Reshaping a minibinder for a putative pre-16S rRNA nuclease

The target is a putative pre-16S rRNA nuclease from the Parcubacteria group. Its binding site combines strands and a connecting loop with neighbouring helices. All structures and binding effects described here are predicted by computer, and none has been measured.

Target sequence: MKYLGIDYGRARVGISLSDVEGKIAFPHTVLANNSAEEIIDAVCLLVREEGVENVVLGEPQAILGMVRDVREEIENFGKNLASRCPAKVHFEDEMFTTKIAEMHSKENSDASAAALILQSFLDKRNRVQ

Starting binder, 63 residues in three helices: QPPKYSKEEFRELMEEYTKGSSEKRKEKNMKIFDRAYEYYKENKEMLKLYFDKLKELAKEALQ

Co-folded model of the target and the binder:
Amino acid sequence: MKYLGIDYGRARVGISLSDVEGKIAFPHTVLANNSAEEIIDAVCLLVREEGVENVVLGEPQAILGMVRDVREEIENFGKNLASRCPAKVHFEDEMFTTKIAEMHSKENSDASAAALILQSFLDKRNRVQ
Amino acid sequence: QPPKYSKEEFRELMEEYTKGSSEKRKEKNMKIFDRAYEYYKENKEMLKLYFDKLKELAKEALQ
Repeated sequence: MKYLGIDYGRARVGISLSDVEGKIAFPHTVLANNSAEEIIDAVCLLVREEGVENVVLGEPQAILGMVRDVREEIENFGKNLASRCPAKVHFEDEMFTTKIAEMHSKENSDASAAALILQSFLDKRNRVQ
Repeated sequence: QPPKYSKEEFRELMEEYTKGSSEKRKEKNMKIFDRAYEYYKENKEMLKLYFDKLKELAKEALQ
């Protein structure tokens, strides 16, 4: 079961992919965010090409309490993606930590942030007791 | 002294992790892992994270 992770930003969107078993996340690419429609088209193409069944979308939490507009943009993007893409869309909100913020300050770090977002989701889902 | 993060070491861990997989799944995973190494090869912090994660997964696969 293969996963795709998204770190959605207003300027850039980071994309990650999991291994085929859905256990480890890797950076894949960074897209320029010229329009949400273009990003949705690119993600849907990747979903088809890579055989992705699940998409994990990062969502900011109380750490970014002044960014309600950004949270609404991410939620609207996720809703529109879910309506147009044959994959299930999940939100992951625990990965917005200091480490992700540091990754966003570096060039090409958005795909790495998307990988950390996806990895956090996979670690929770794959825990077996 | 920091541990090595060579491409050969990365592939060895990947092979251990995928040991029980079909050849088709191994091929797909190997392509993903090779491209990830090229993306991270100048970032020792991220390479360490991935090497540590692969070691964990390989141990779990042996159980």

Each design modifies the incumbent, the best binder so far, and its replacements carry forward only if it takes over. Target residues are always labelled as such; all others belong to the binder.

Design 1 puts arginine in place of Asn29, which hydrogen-bonds to target Glu21 and the backbone of target Val20, and isoleucine in place of Tyr39, which rests on target Pro27 and Ala111. The pair is expected to hurt, and no reliable complex emerges. Arginine may be too long to reproduce asparagine's close backbone contact, though either change could be responsible.

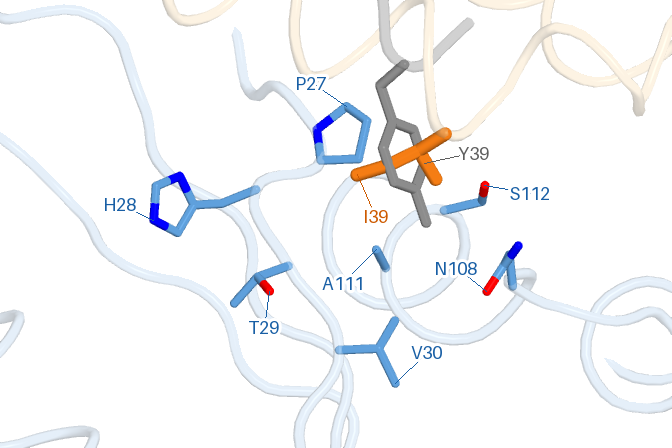
Isoleucine (orange) in place of Tyr39 (gray), with target residues in blue, including Pro27 and Ala111. Throughout, dashed lines are the polar contacts of just the one model drawn; the text counts only contacts that most of the models share.

Design 2 has lysine in place of both Arg25 and Glu27, and leucine in place of Asn29. Arg25 forms a salt bridge with target Glu21 and, like Asn29, bonds to the target's Val20 backbone; Glu27 has no lasting contact. By the model, binding becomes less likely. The binder's placement is uncertain, perhaps because leucine approximates asparagine's size but lacks its hydrogen-bonding group.

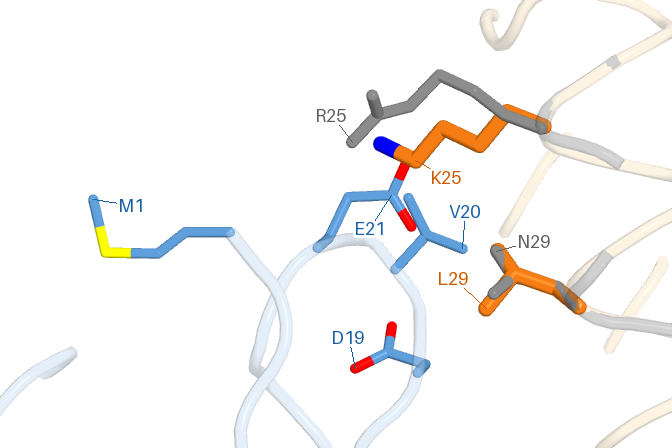
Lysine in place of Arg25 and leucine in place of Asn29, overlaid on the earlier pose near target Val20 and Glu21.

Design 3 tries asparagine in place of Ser21, which grazes target Glu21, and methionine in place of Asn29, beside target Asp19 and Val20. These replacements are expected to hurt and leave no trustworthy binding geometry. A long nonpolar side chain plausibly suits this acidic loop poorly.

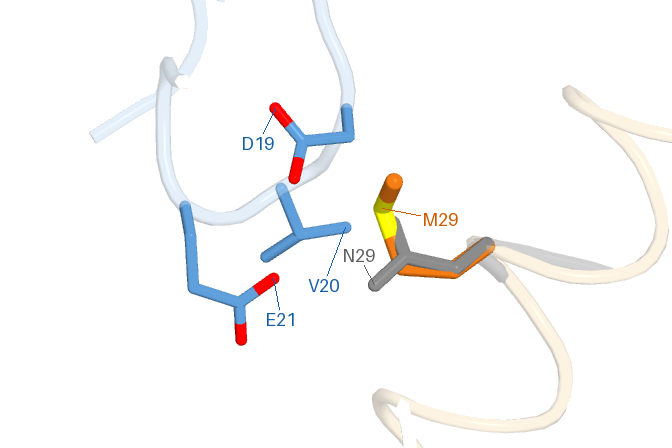
Methionine in place of Asn29, superimposed on the earlier pose beside target Asp19, Val20 and Glu21.

Design 4 combines isoleucine in place of Asn29, at that same loop, with leucine in place of Lys53, which lies against target Ile24 and pairs with target Asp123. The model finds it less likely to bind and cannot place it with confidence. Both changes trade a polar interaction for hydrocarbon, so either could be costly.

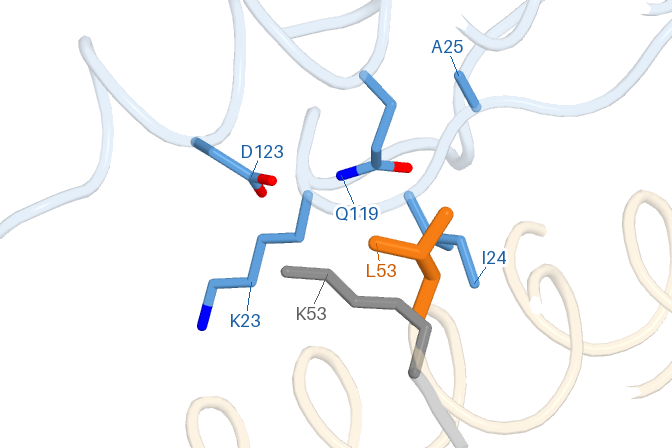
Leucine in place of Lys53, overlaid on the earlier pose near target Ile24 and Asp123.

Design 5 carries tyrosine in place of Asn29, arginine in place of Tyr39 and leucine in place of Met46. The originals touch target Val20, Pro27 and Leu116, respectively. Together the changes are expected to hurt. Without a dependable complex the cause is unclear, although the loss of Asn29 is common to every design so far.

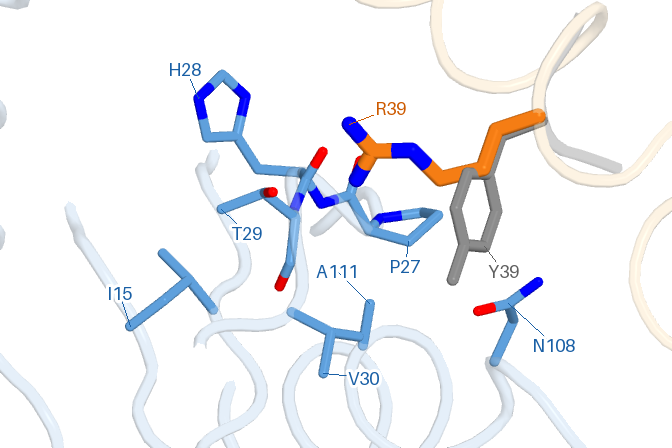
Arginine in place of Tyr39, superimposed on the earlier pose near target Pro27 and Ala111.

Design 6 introduces methionine in place of Ala36, which faces target Phe26, plus glutamine in place of Lys53 and tyrosine in place of Leu54, both against target Ile24. It is less likely to bind, by the model, and its contacts are unresolved. Crowding by the larger side chains is one possible cause, and loss of the lysine's salt bridge is another.

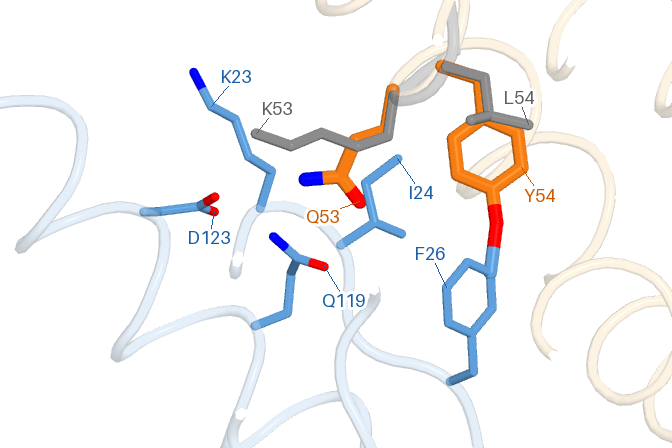
Glutamine in place of Lys53 and tyrosine in place of Leu54, near target Ile24 and Asp123.

Design 7 uses phenylalanine in place of Tyr17, threonine in place of Tyr50 and alanine in place of Lys53. Those residues make polar contacts with target Asp19, the target's Ala25 backbone and target Asp123, respectively. The combination is expected to hurt and yields no convincing complex. Shrinking neighbouring side chains together may leave target Ile24 poorly covered.

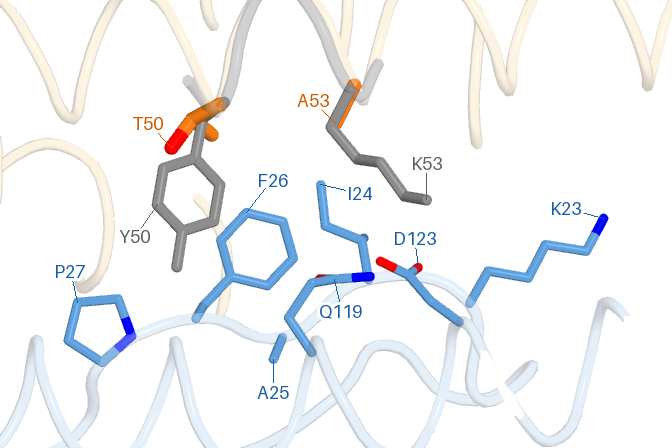
Threonine in place of Tyr50 and alanine in place of Lys53, near target Ile24, Ala25 and Asp123.

Design 8 puts tryptophan in place of Tyr17, which touches target Asp19 and Lys23, and phenylalanine in place of Leu54, next to target Ile24. Predicted binding is about the same, so the start remains the incumbent. Tryptophan loses the hydrogen bond but reaches target Ile24, while phenylalanine adds contact with target Phe26 and Phe10 loses it. Gains and losses appear to cancel.

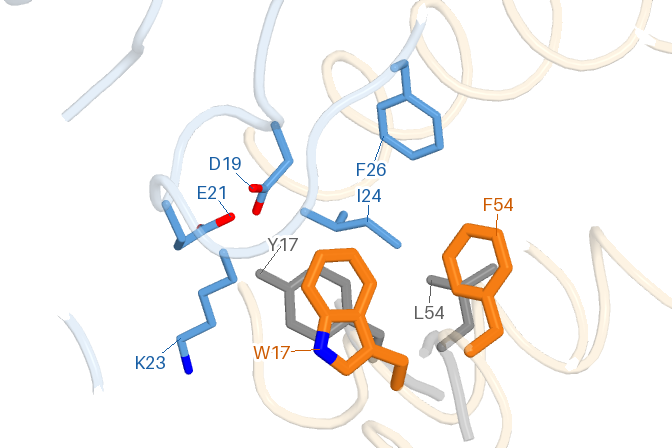
Tryptophan in place of Tyr17 and phenylalanine in place of Leu54, with target Asp19, Ile24 and Phe26.

Design 9 has methionine in place of Leu49, which makes no consistent contact, and alanine in place of Leu54, on target Ile24. The model sees essentially no change, and neither is kept. Met49 reaches target Leu116, while Ala54 only brushes target Ile24. One contact may offset the other, or neither may matter much.

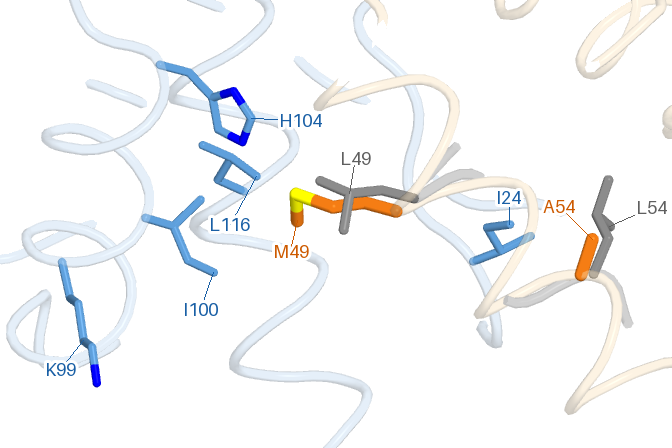
Methionine in place of Leu49 and alanine in place of Leu54, near target Leu116 and Ile24.

Design 10 sets histidine in place of both Tyr17 and Ile32, and phenylalanine in place of Met46. The old side chains meet target Asp19, Phe26 and Leu116, respectively. This set is expected to hurt, with no well-defined bound arrangement. Polar histidine may be a poor substitute for isoleucine against the target's aromatic ring.

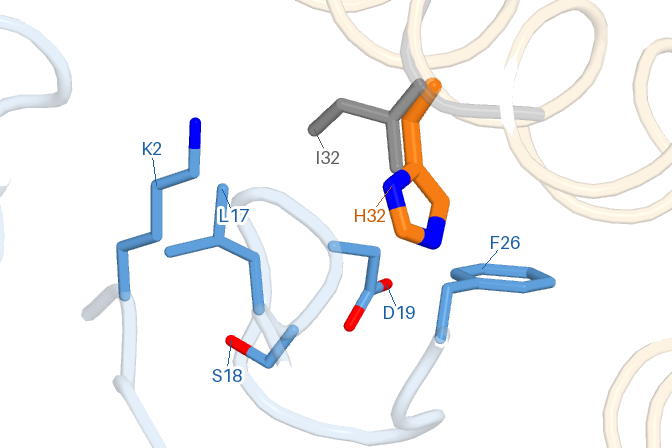
Histidine in place of Ile32, overlaid on the earlier pose near target Leu17 and Phe26.

Design 11 brings glutamate in place of Arg25, leucine in place of Tyr39 and methionine in place of Tyr50. Arg25 pairs with target Glu21, Tyr39 leans on target Pro27, and Tyr50 spans target Ile24, Ala25 and Phe26. By the model, this design is far more likely to bind, and it becomes the incumbent.

Glu25 touches target Val20 without the old polar bonds, Leu39 skims target His28 and Asn108, and Met50 rests on target Phe26. Elsewhere, Ala36 gains target Pro27 and Tyr40 bonds to the target's Ser112 backbone, while Phe10 and Lys28 lose contacts. Removing bulky rings may let the binder settle differently, but the contacts do not readily explain so large a gain.

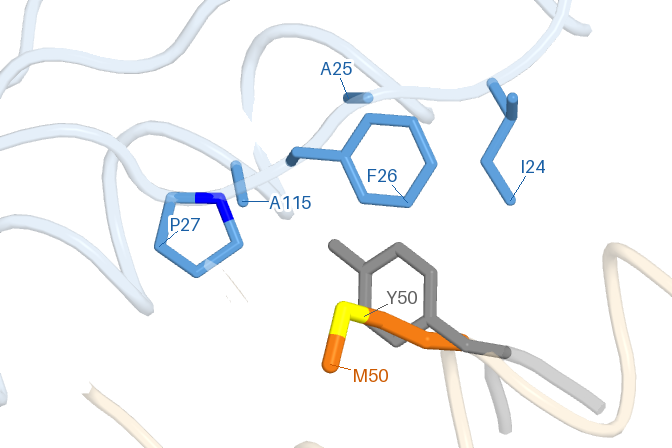
Methionine in place of Tyr50, beside target Ile24, Ala25 and Phe26.

Design 12 tries methionine in place of Ile32 and tyrosine in place of Phe33, both on target Phe26, with asparagine in place of Leu39, lightly touching target His28. The changes are expected to hurt. Met32 and Tyr33 reach target Asp19, but Asn39 disengages, Arg35 loses its bond to the target's His28 backbone, and Ala36 leaves target Pro27. The new contacts seem to come at the expense of more useful ones.

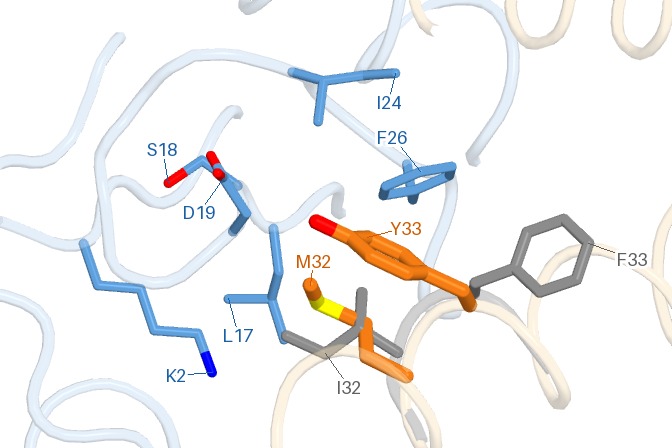
Methionine in place of Ile32 and tyrosine in place of Phe33, near target Leu17, Asp19 and Phe26.

Design 13 has isoleucine in place of Met14, phenylalanine in place of Tyr40 and tyrosine in place of Leu57. Met14 touches target Phe26, Tyr40 bonds to the backbone at target Asn108 and Ser112, and Leu57 covers target Lys23 and Ile24. Binding is far less likely, by the model, which offers no reliable placement. Losing the hydroxyl at position 40 is a plausible cause, though not an isolated one.

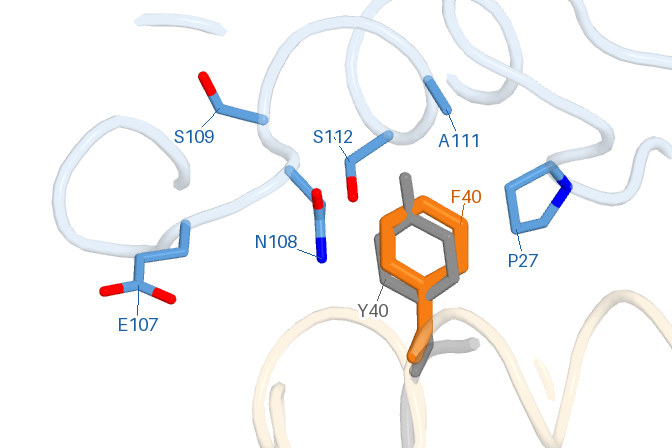
Phenylalanine in place of Tyr40, with target Pro27, Asn108 and Ser112.

Design 14 puts tyrosine in place of both Ser21 and Leu54, neighbours of target Glu21 and Ile24 respectively, and valine in place of Asn29, which bonds to target Val20. It is expected to hurt greatly, and the complex is uncertain. Valine cannot supply that hydrogen bond, and tyrosine at position 54 may again fit poorly.

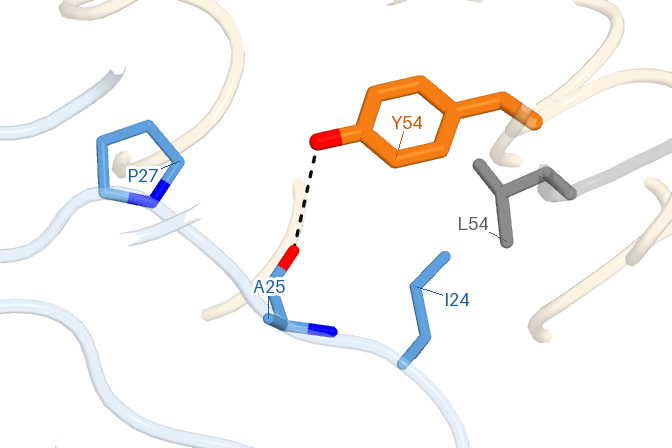
Tyrosine in place of Leu54, near target Ile24, Ala25 and Pro27.

Design 15 uses asparagine in place of both Tyr40, which contacts target Pro27, Asn108 and Ser112, and Leu62, which has no regular partner on the target. The pair is expected to help, making this the incumbent. Asn40 still touches target Pro27 and bonds to target Ser112, and Lys28 regains target Val20. Asn62 stays unengaged, suggesting without proving that the benefit comes from a smaller polar residue at position 40.

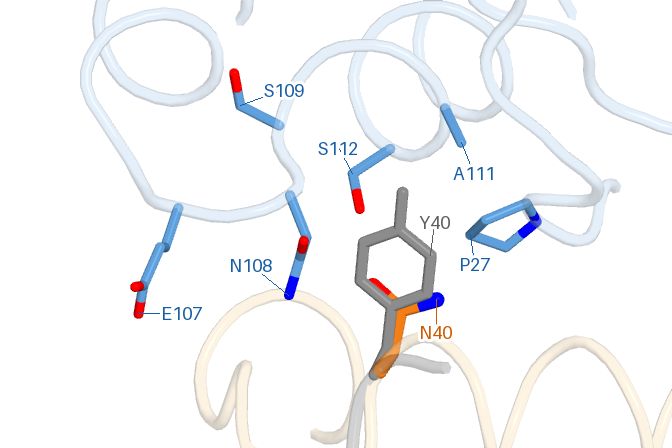
Asparagine in place of Tyr40, beside target Pro27, Asn108 and Ser112.

Design 16 carries methionine in place of Asn29 and tryptophan in place of both Ala36 and Glu45. Asn29 bonds to target Val20, Ala36 sits against target Phe26 and Pro27, and Glu45 pairs with target Lys106. The model rates it far less likely to bind and finds no credible arrangement. Lost polar bonds and crowding at position 36 could each contribute.

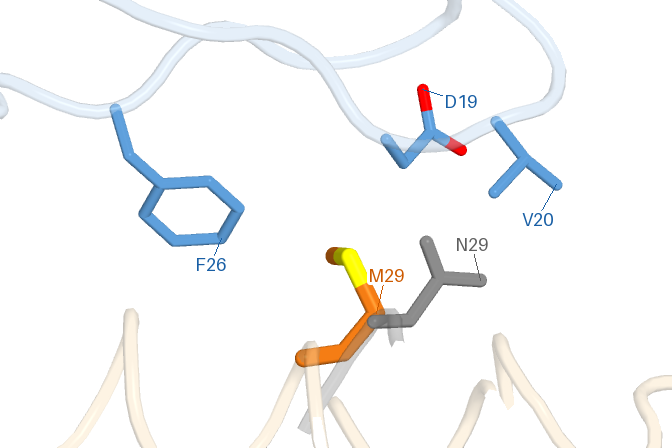
Methionine in place of Asn29, with target Asp19, Val20 and Phe26.

Design 17 introduces methionine in place of Glu25, serine in place of Arg35 and histidine in place of Glu45. Glu25 lies near the like-charged target Glu21, Arg35 bonds to target His28 and Thr29, and Glu45 forms a salt bridge with target Lys106. These replacements are expected to hurt. Met25 retains contact with target Val20, but Ser35 falls out of reach and His45 only grazes target Lys106. The lost polar contacts probably outweigh any relief from repulsion.

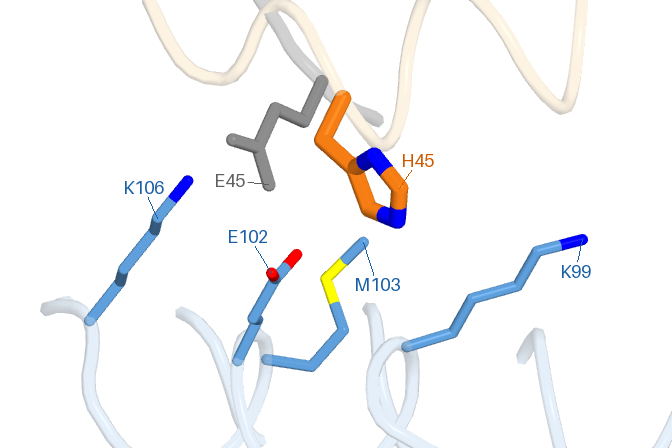
Histidine in place of Glu45, near target Glu102 and Lys106.

Design 18 has aspartate in place of Asn29, leucine in place of Phe33 and glutamate in place of Asn40, whose partners include target Val20, Phe26 and Ser112, respectively. It is more likely to bind, by the model, and takes over as incumbent.

Asp29 keeps a modelled hydrogen bond to the target's Val20 backbone, despite the like charge of target Asp19 nearby. Leu33 stays on target Phe26, and Glu40 bonds to target Ser109 and Ser112. Met14, Ile32 and Asn43 pick up target Phe26, Leu17 and Asn108, respectively. Aspartate probably fits because it preserves asparagine's compact polar shape, while the wider bonding around position 40 may supply the gain.

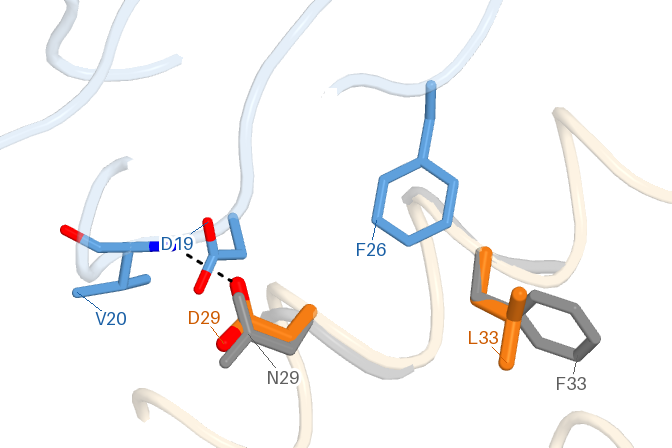
Aspartate in place of Asn29 and leucine in place of Phe33, with target Asp19, Val20 and Phe26.

Design 19 tries tyrosine in place of Leu33, on target Phe26, and glutamate in place of Asn43, which hydrogen-bonds to target Asn108 and Ser112. The pair is expected to hurt. Tyr33 keeps its partner, but Glu43 merely brushes target Lys106, and Glu40 loses its bond to target Ser109. Disruption of this polar network is the likelier explanation.

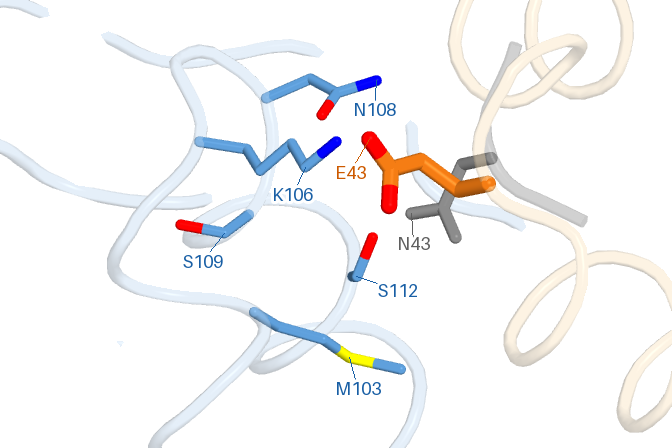
Glutamate in place of Asn43, near target Lys106, Asn108 and Ser112.

Design 18 is the best overall, and the model considers it far more likely to bind than the start. It carries Glu25, Leu39 and Met50 from design 11, Asn62 from design 15, and its own Asp29, Leu33 and Glu40.

Its sequence: QPPKYSKEEFRELMEEYTKGSSEKEKEKDMKILDRAYELEKENKEMLKLMFDKLKELAKEANQ

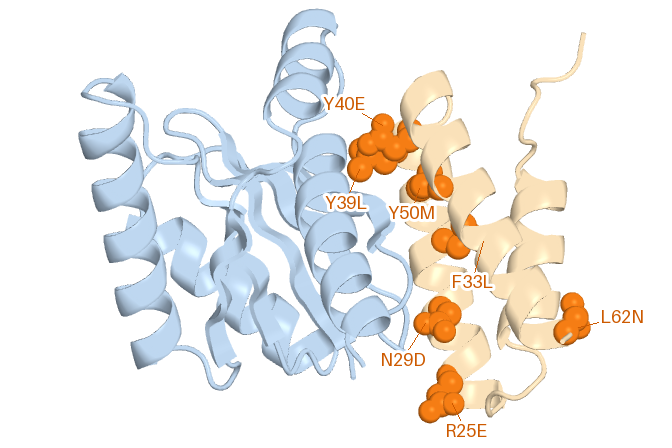
The whole final complex, with the target pale blue, the binder pale orange and side chains that differ from the start as orange spheres.

The predictions favor a nonpolar surface over target Phe26 and Pro27, built from Met14, Ile32, Leu33, Ala36, Leu39, Met46 and Met50. Aliphatic side chains appear to suit this patch, and designs that enlarge Ala36 or put tyrosine at position 33 fare worse. Leu54 and Leu57 cover target Ile24, while Tyr17 lies along target Asp19 and Lys23. Tryptophan seems tolerated at position 17, as do alanine and phenylalanine at 54, though both designs with Tyr54 lose ground.

Around that surface, the predictions favor asparagine or aspartate at position 29 for the target's Val20 backbone, and hydrogen-bonding groups such as Glu40 and Asn43 for target Asn108, Ser109 and Ser112. They also favor keeping Arg35, Glu45 and Lys53 opposite target His28, Lys106 and Asp123, respectively. Every design changes several residues, so these preferences are inferences. The most consistent is to avoid a bulky or nonpolar side chain at position 29.